# Editing a minibinder against a DUF5082 family protein

The target is a DUF5082 family protein from Bacillaceae.

Target sequence: MRPLSYYLSFLQSALAEKKEQLKRLKSCEAELDGLQNELNQNQKLAKDPELTSKTWKGTLSNQFEEVREALSFSYKHISHNQLNSVLTSIENKIEEIKAEIQSLESNIAAETARIEREKREEREERAE

Starting binder: NFLVPILKDIKKLIALLKKYQKYNKGVKKLIKILYRIIKKIKPFEFEDFEEEEEEEEEEEEEE

Computed backbone of the complex, before any changes:
Amino acid sequence: MRPLSYYLSFLQSALAEKKEQLKRLKSCEAELDGLQNELNQNQKLAKDPELTSKTWKGTLSNQFEEVREALSFSYKHISHNQLNSVLTSIENKIEEIKAEIQSLESNIAAETARIEREKREEREERAE
Amino acid sequence: NFLVPILKDIKKLIALLKKYQKYNKGVKKLIKILYRIIKKIKPFEFEDFEEEEEEEEEEEEEE
């Protein structure tokens, strides 16, 4: 059995898969960044309309303001804290995959060179 | 794992925005943006080192 040819084929398939994963993560990062910008550009919609004592009185005004405060907190938490955390996690994963790609490329080069050495040694033994 | 908390919180925010819609119809735009974020995040929920799984979305009833 010659595990050498199976190992090289495995490494090449793993490399192709990691490159596809990288492409998908980069696309997701770009789209989420754009959607985060849309949330930031439109955040005033979560704060309008403003209350005036002339227009809103008593219990209804209190209920509106409580919903508005809960909304403002939740909107800010998601648009800044949680989306930033998600984007950071995606960037960290992207860097991890880039390192795996470099390692796979190095291993492919090393395994190719090893196969060439073994082919040369086999020819030399037969010539003897 | 890191995506499950934000998906849950986005759904809660959408519910708050639907209540707020009585006071400001403009928040429909925000709801649409949030649904787009869900659609982009949801496929990666189980994708780290496993094949992608589609989850069935629950339909929200509107009257």
């Amino acid at each position: 059995m010659r595990p050498l040819s199976y190992y090289l084929s495995f490494l090449q398939s793993a490399l192709a898969e990691k490159k596809e994963q990288l492409k998908r993560l980069k696309s997701c990062e770009a789209e989420l960044d754009g959607l985060q910008n849309e949330l930031n550009q439109n955040q005033k919609l979560a704060k309008d309309p403003e209350l005036t004592s002339k227009t809103w009185k008593g219990t209804l005004s209190n209920q509106f303001e409580e919903v508005r405060e809960a909304l403002s907190f939740s909107y800010k938490h998601i648009s800044h804290n949680q989306l930033n955390s998600v984007l950071t996690s995606i960037e960290n994963k992207i860097e991890e995959i880039k390192a795996e790609i470099q390692s796979l490329e190095s291993n492919i080069a090393a395994e190719t060179a090893r196969i060439e050495r073994e082919k040369r040694e086999e020819r030399e033994e037969r010539a003897e | 794992n890191f995506l499950v908390p934000i998906l849950k919180d986005i759904k809660k925010l959408i519910a708050l925005l639907k209540k707020y819609q009585k006071y400001n119809k403009g928040v429909k735009k925000l709801i649409k943006i949030l649904y787009r974020i869900i659609k982009k995040i949801k496929p990666f929920e189980f994708e780290d080192f496993e094949e992608e799984e589609e989850e069935e979305e629950e339909e929200e009833e509107e009257e």

All structures and changes in binding here are computed predictions, with none measured.

## Binder helix 1 and accompanying edits

The first candidate is D9H/K40I/F49Q. Versus the starting design, it is probably an equally good binder. In helix 1, binder H9 keeps the aspartate's packing against target I78 and Q82 and its hydrogen bond to Q82. In helix 2, binder I40 loses a salt bridge to target E31 but adds contact with target C28, and binder R36 takes over the bridge. In the tail, binder Q49 lets go of target K93. Gains and losses may cancel, and the edits are not kept.

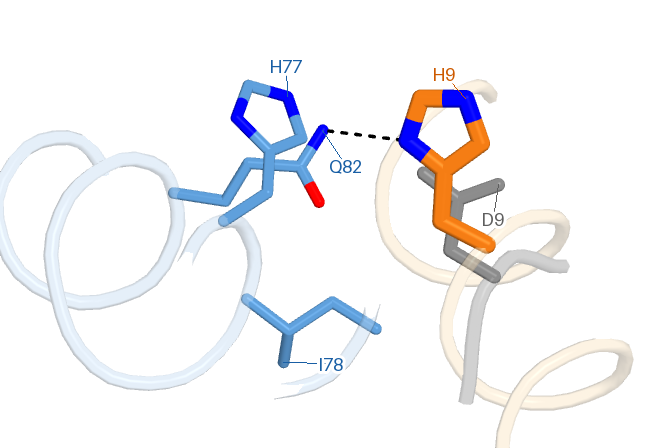
Binder edit D9H, with the old side chain in gray, the new one in orange and target H77, I78 and Q82 in blue. Throughout, dashed lines are the polar contacts of just the one model drawn; the text counts only contacts that most of the models share.

The Y23L form of the binder is predicted to grip the target less tightly. At the end of helix 1, the tyrosine rests against target W56 and F64, whereas leucine meets L60 and F64. Binder L16 and Y20 also lose some packing, so the aromatic ring may help seat this end of the helix. The tyrosine stays.

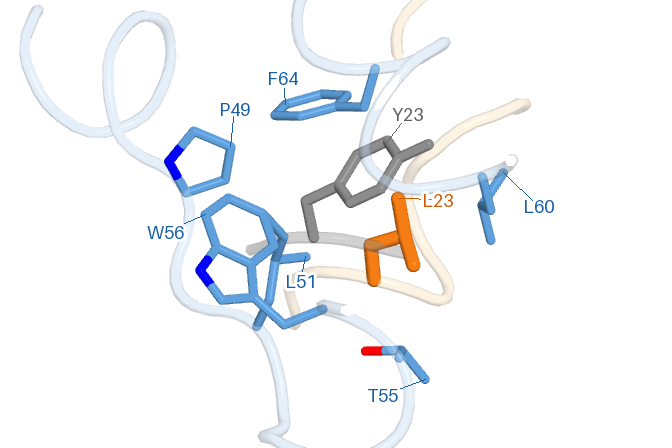
Binder edit Y23L among target residues including W56, L60 and F64.

With L17A, binding is expected to fall far below that of the starting design. Binder L17 reaches from helix 1 to target L71, which alanine only grazes. Binder Y20 also loses target A46, and binder L34 loses target L39. Shortening the leucine probably leaves a hydrophobic gap that disturbs both helices, and the edit is dropped.

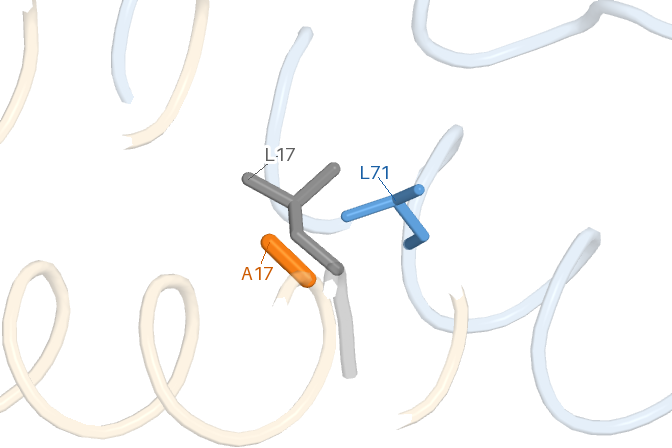
Binder edit L17A beside target L71.

Next is Y20I/Y23F/G26N. The predicted verdict is a large loss. Binder Y20 spans target A46, F64, V67 and L71, of which isoleucine retains F64 and L71. Binder F23 keeps target W56 but loses F64. Early in helix 2, binder N26 only brushes target L45, as the glycine does. Thinner packing or a poor fit of the asparagine could be responsible, but the effects cannot be separated. The starting design stands.

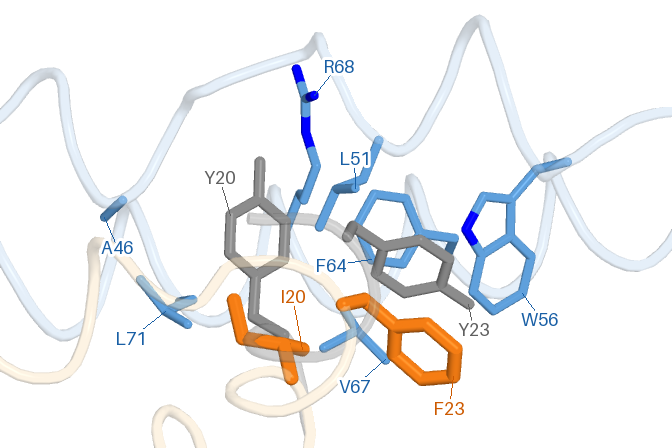
Binder edits Y20I/Y23F with target residues including A46, W56, F64, V67 and L71.

After D9N, the binder is predicted to hold the target more tightly than the starting design does. Both side chains lie against target I78 and Q82 and hydrogen-bond to Q82, so the contacts do not explain the gain. A neutral amide may be easier to bury partly than a charged carboxylate. The D9N candidate becomes the best design so far.

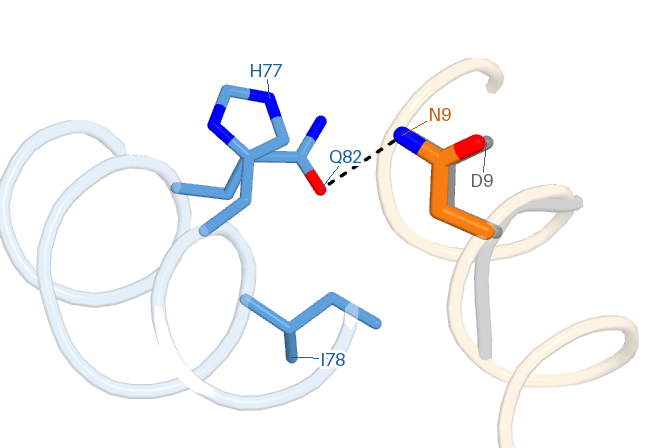
Binder edit D9N beside target H77, I78 and Q82.

P5E/Y20A/F44L, when placed in the best design so far, shifts predicted binding favorably. Binder position 5 has only glancing contact with target Q82 either way. Binder A20 gives up the tyrosine's broad packing and a hydrogen bond to the backbone of target K47. At the end of helix 2, binder L44 keeps target C28 and exchanges R24 and L25 for I90.

The nearby tail gains contacts: binder E47 hydrogen-bonds to target Q21 and lies against L25, while the backbone of binder D48 hydrogen-bonds to target K93. A better fit at this end may outweigh the lost tyrosine contacts, though no single edit can take the credit. All three are carried forward with D9N.

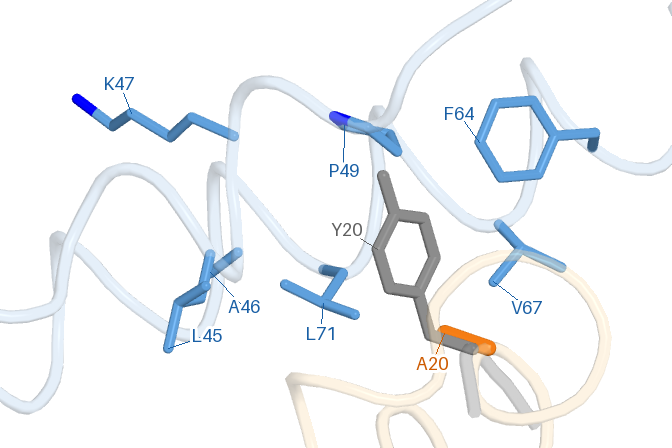
Binder edit Y20A with target residues including A46, K47, F64, V67 and L71.

## The tail and the turn between the helices

Versus the best design so far, the E61P candidate probably binds equally well. Neither glutamate nor proline makes lasting contact with the target this far along the binder's acidic tail, which likely explains the indifference. The edit is not kept.

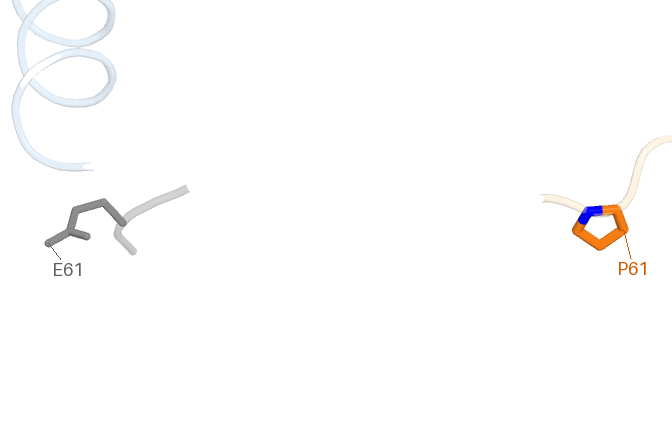
Binder edit E61P, with the old binder laid onto the new pose and no target residue near enough to draw.

The F2S/L13F/N24F form is modelled to grip the target about as tightly as the best design so far. In the turn, binder F24 gives up a hydrogen bond to the backbone of target L45, keeps target P49 and adds L51, F64, R68 and L71. Binder F13 also reaches target L71, and the backbone of binder K22 and Y23 hydrogen-bonds to target T52. However, binder S2 loses target V86, and binder N9 and L30 shed some packing. The gains around the turn seem to be offset elsewhere, and the edits are set aside.

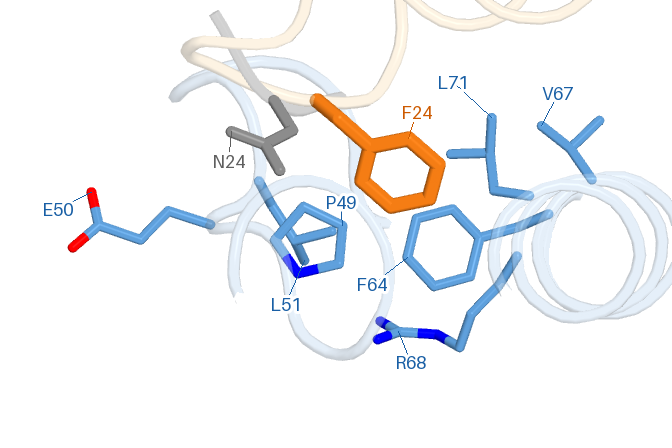
Binder edit N24F with target residues including P49, L51, F64, R68 and L71.

With E5P/L44F/E63N, binding is expected to decrease sharply relative to the best design so far. Two starting residues return while binder A20 remains. Binder F44 leaves target I90 and again covers target R24 and L25, and binder E47 loses its contacts with target Q21 and L25. Binder positions 5 and 63 make little or no contact either way, so position 44 is the likeliest cause, although proline could also affect helix 1. None of the edits is kept.

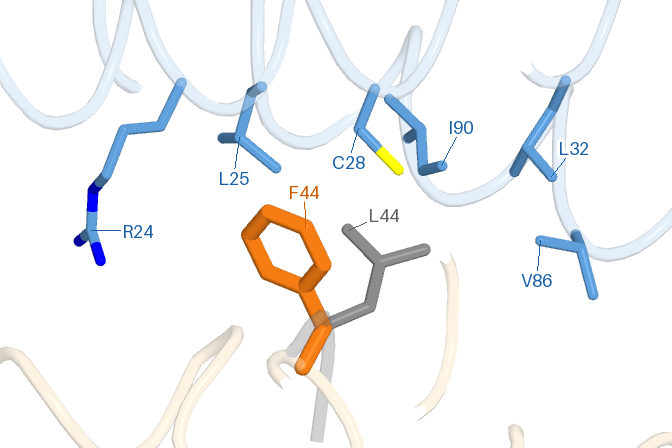
Binder edit L44F with target residues including R24, L25, C28 and I90.

For G26L, the computed verdict is a large loss. Binder G26 just skims target L45 near the start of helix 2, and the leucine candidate cannot be placed reliably on the target. There may be little room for a side chain here, which would also fit the earlier loss by the candidate containing G26N. The glycine stays.

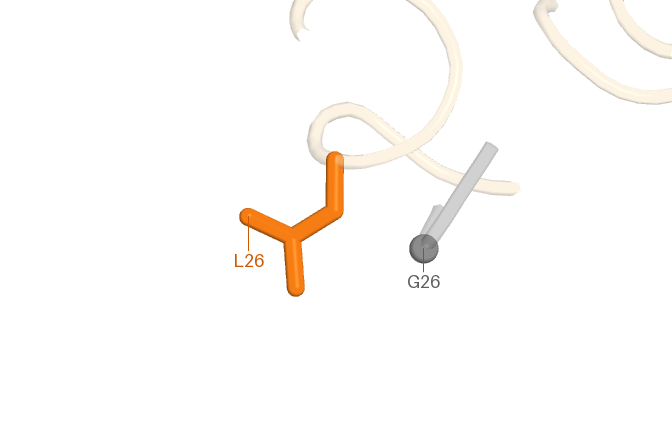
Binder edit G26L, laid onto the earlier design's pose, with no target residue near enough to draw.

## Helix 2 and the face it shares with helix 1

After N9D/L30V/R36K, the binder is predicted to hold on about as tightly as the best design so far. Binder D9 keeps the asparagine's contacts. The shorter binder V30 retains target A46 and Y75 but loses N42 and L45, and binder K36 stays against target L35 without the arginine's salt bridge to target E38. The contacts do not explain why these losses, together with undoing D9N, cost so little. The design is left unchanged.

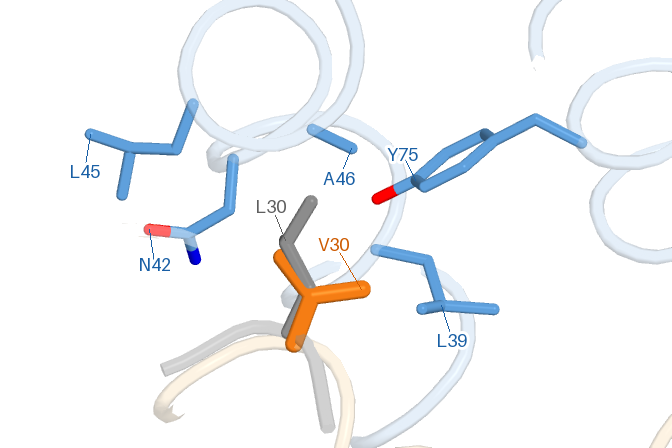
Binder edit L30V with target L39, N42, L45, A46 and Y75.

K32R, when placed in the best design so far, leaves predicted binding about where it was. Neither side chain at this helix 2 position steadily engages the target, and the positive charge is conserved. The lysine is retained.

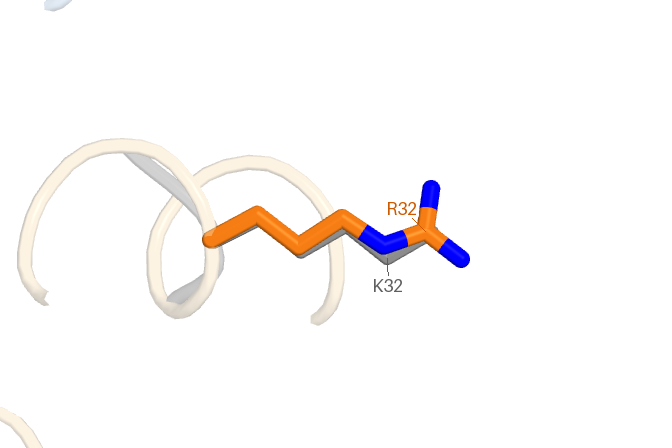
Binder edit K32R, with no target residue close enough to show.

Versus the best design so far, the N9V/L16M/Y23M candidate is predicted to be a much weaker binder. Before these helix 1 edits, binder N9 hydrogen-bonds to target Q82, binder L16 meets target A70 and L71, and binder Y23 meets target L60 and F64. Afterward, the complex is too uncertain to assign contacts. Valine's side chain cannot hydrogen-bond, and flexible methionines may pack less well, but no one edit can be blamed. All are dropped.

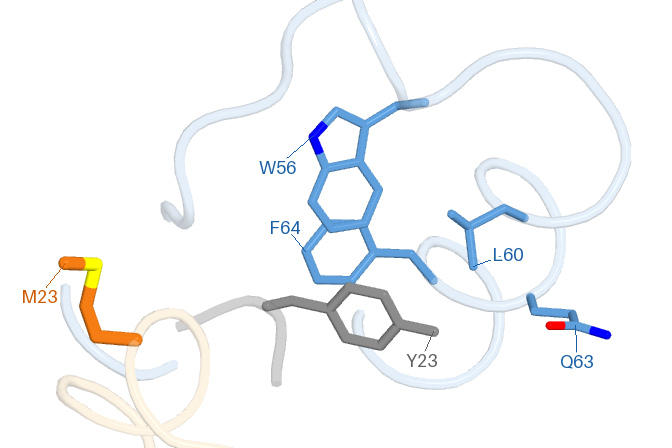
Binder edit Y23M, laid onto the earlier design's pose, with target W56, L60, Q63 and F64.

The I33N form is expected to grip the target far less tightly. In the middle of helix 2, binder I33 nestles against target L35, E38 and L39, while the asparagine candidate yields no trustworthy arrangement. A polar amide beside these leucines would probably shed water without finding enough hydrogen bonds in return. The isoleucine stays.

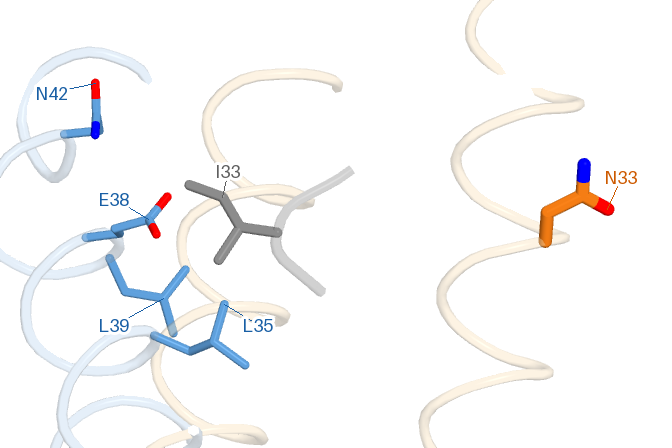
Binder edit I33N, laid onto the earlier design's pose, with target L35, E38, L39 and N42.

Once I10Y/R36Y/I37M is introduced, binding is expected to drop far below that of the best design so far. The binder shifts on the target. Binder position 10 moves from target I78 to F64, and binder position 37 leaves target L35, L39 and L83 for F64, V67 and R68. Binder Y36 has no lasting contact in place of the arginine's packing and salt bridge. The new side chains may be too bulky or ill shaped for the original fit, and they are not kept.

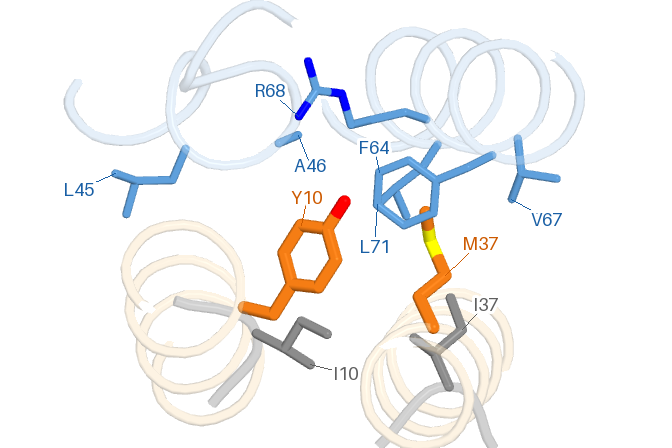
Binder edits I37M/I10Y, with the old binder laid onto the new pose, near target residues including F64, V67 and R68.

For V27G, the predicted verdict is neutral. Binder V27 only grazes target L45, so there is probably little to lose when glycine makes no steady contact. Elsewhere, binder L13 picks up target L71. The edit is not carried forward.

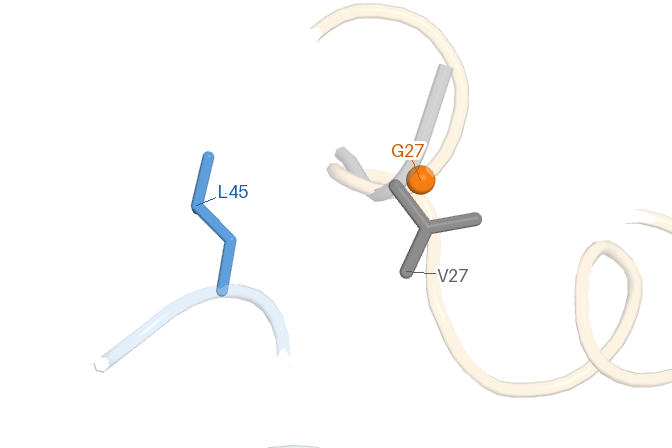
Binder edit V27G beside target L45.

After I37V/K40R/E59I, the modelled hold on the target is about as tight as that of the best design so far. Binder V37 keeps target L35 but no longer reaches L39 or L83. Binder R40 preserves the salt bridge to target E31 and adds target C28, binder L13 gains target L71, and tail position 59 stays free. The added packing may compensate for the shorter valine. The edits are not kept.

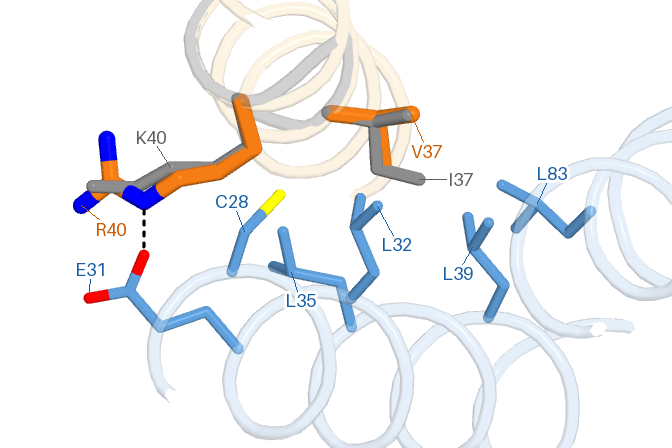
Binder edits K40R/I37V with target C28, E31, L32, L35, L39 and L83.

## The whole interface

The best design overall carries P5E/D9N/Y20A/F44L. It is predicted to bind better than the starting design, and its interface is modelled with confidence.

Final binder: NFLVEILKNIKKLIALLKKAQKYNKGVKKLIKILYRIIKKIKPLEFEDFEEEEEEEEEEEEEE

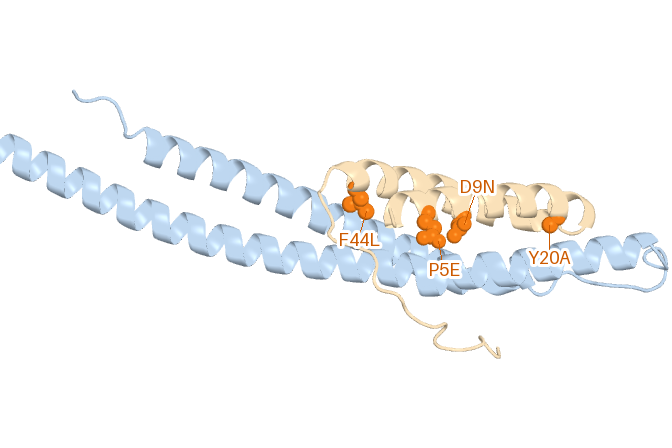
The final complex, with the target in pale blue, the binder in pale orange and side chains that differ from the start as orange spheres.

The predictions favor two helices presenting a mostly aliphatic face. On helix 1, binder I6, I10, L13, L16 and L17 follow the target surface from A70 to V86. On helix 2, binder L30, I33, L34 and I37 cover the surface around target L35, L39 and A46. The clearest single-edit evidence supports leucine's reach at binder position 17, a hydrophobic side chain at 33, tyrosine over leucine at 23, and asparagine over aspartate at 9, facing target Q82. Leucine also seems preferable to phenylalanine at binder position 44, beside target C28 and I90, though that inference rests on combined edits.

The predictions disfavor trimming binder L17, making binder I33 polar or putting bulk at binder G26, and they argue against the combination of tyrosines at binder positions 10 and 36 with methionine at 37. They are more permissive at binder positions 27 and 32 and in the far tail, and the salt bridge from either binder R36 or K40 can be lost alongside other edits with little change in predicted binding.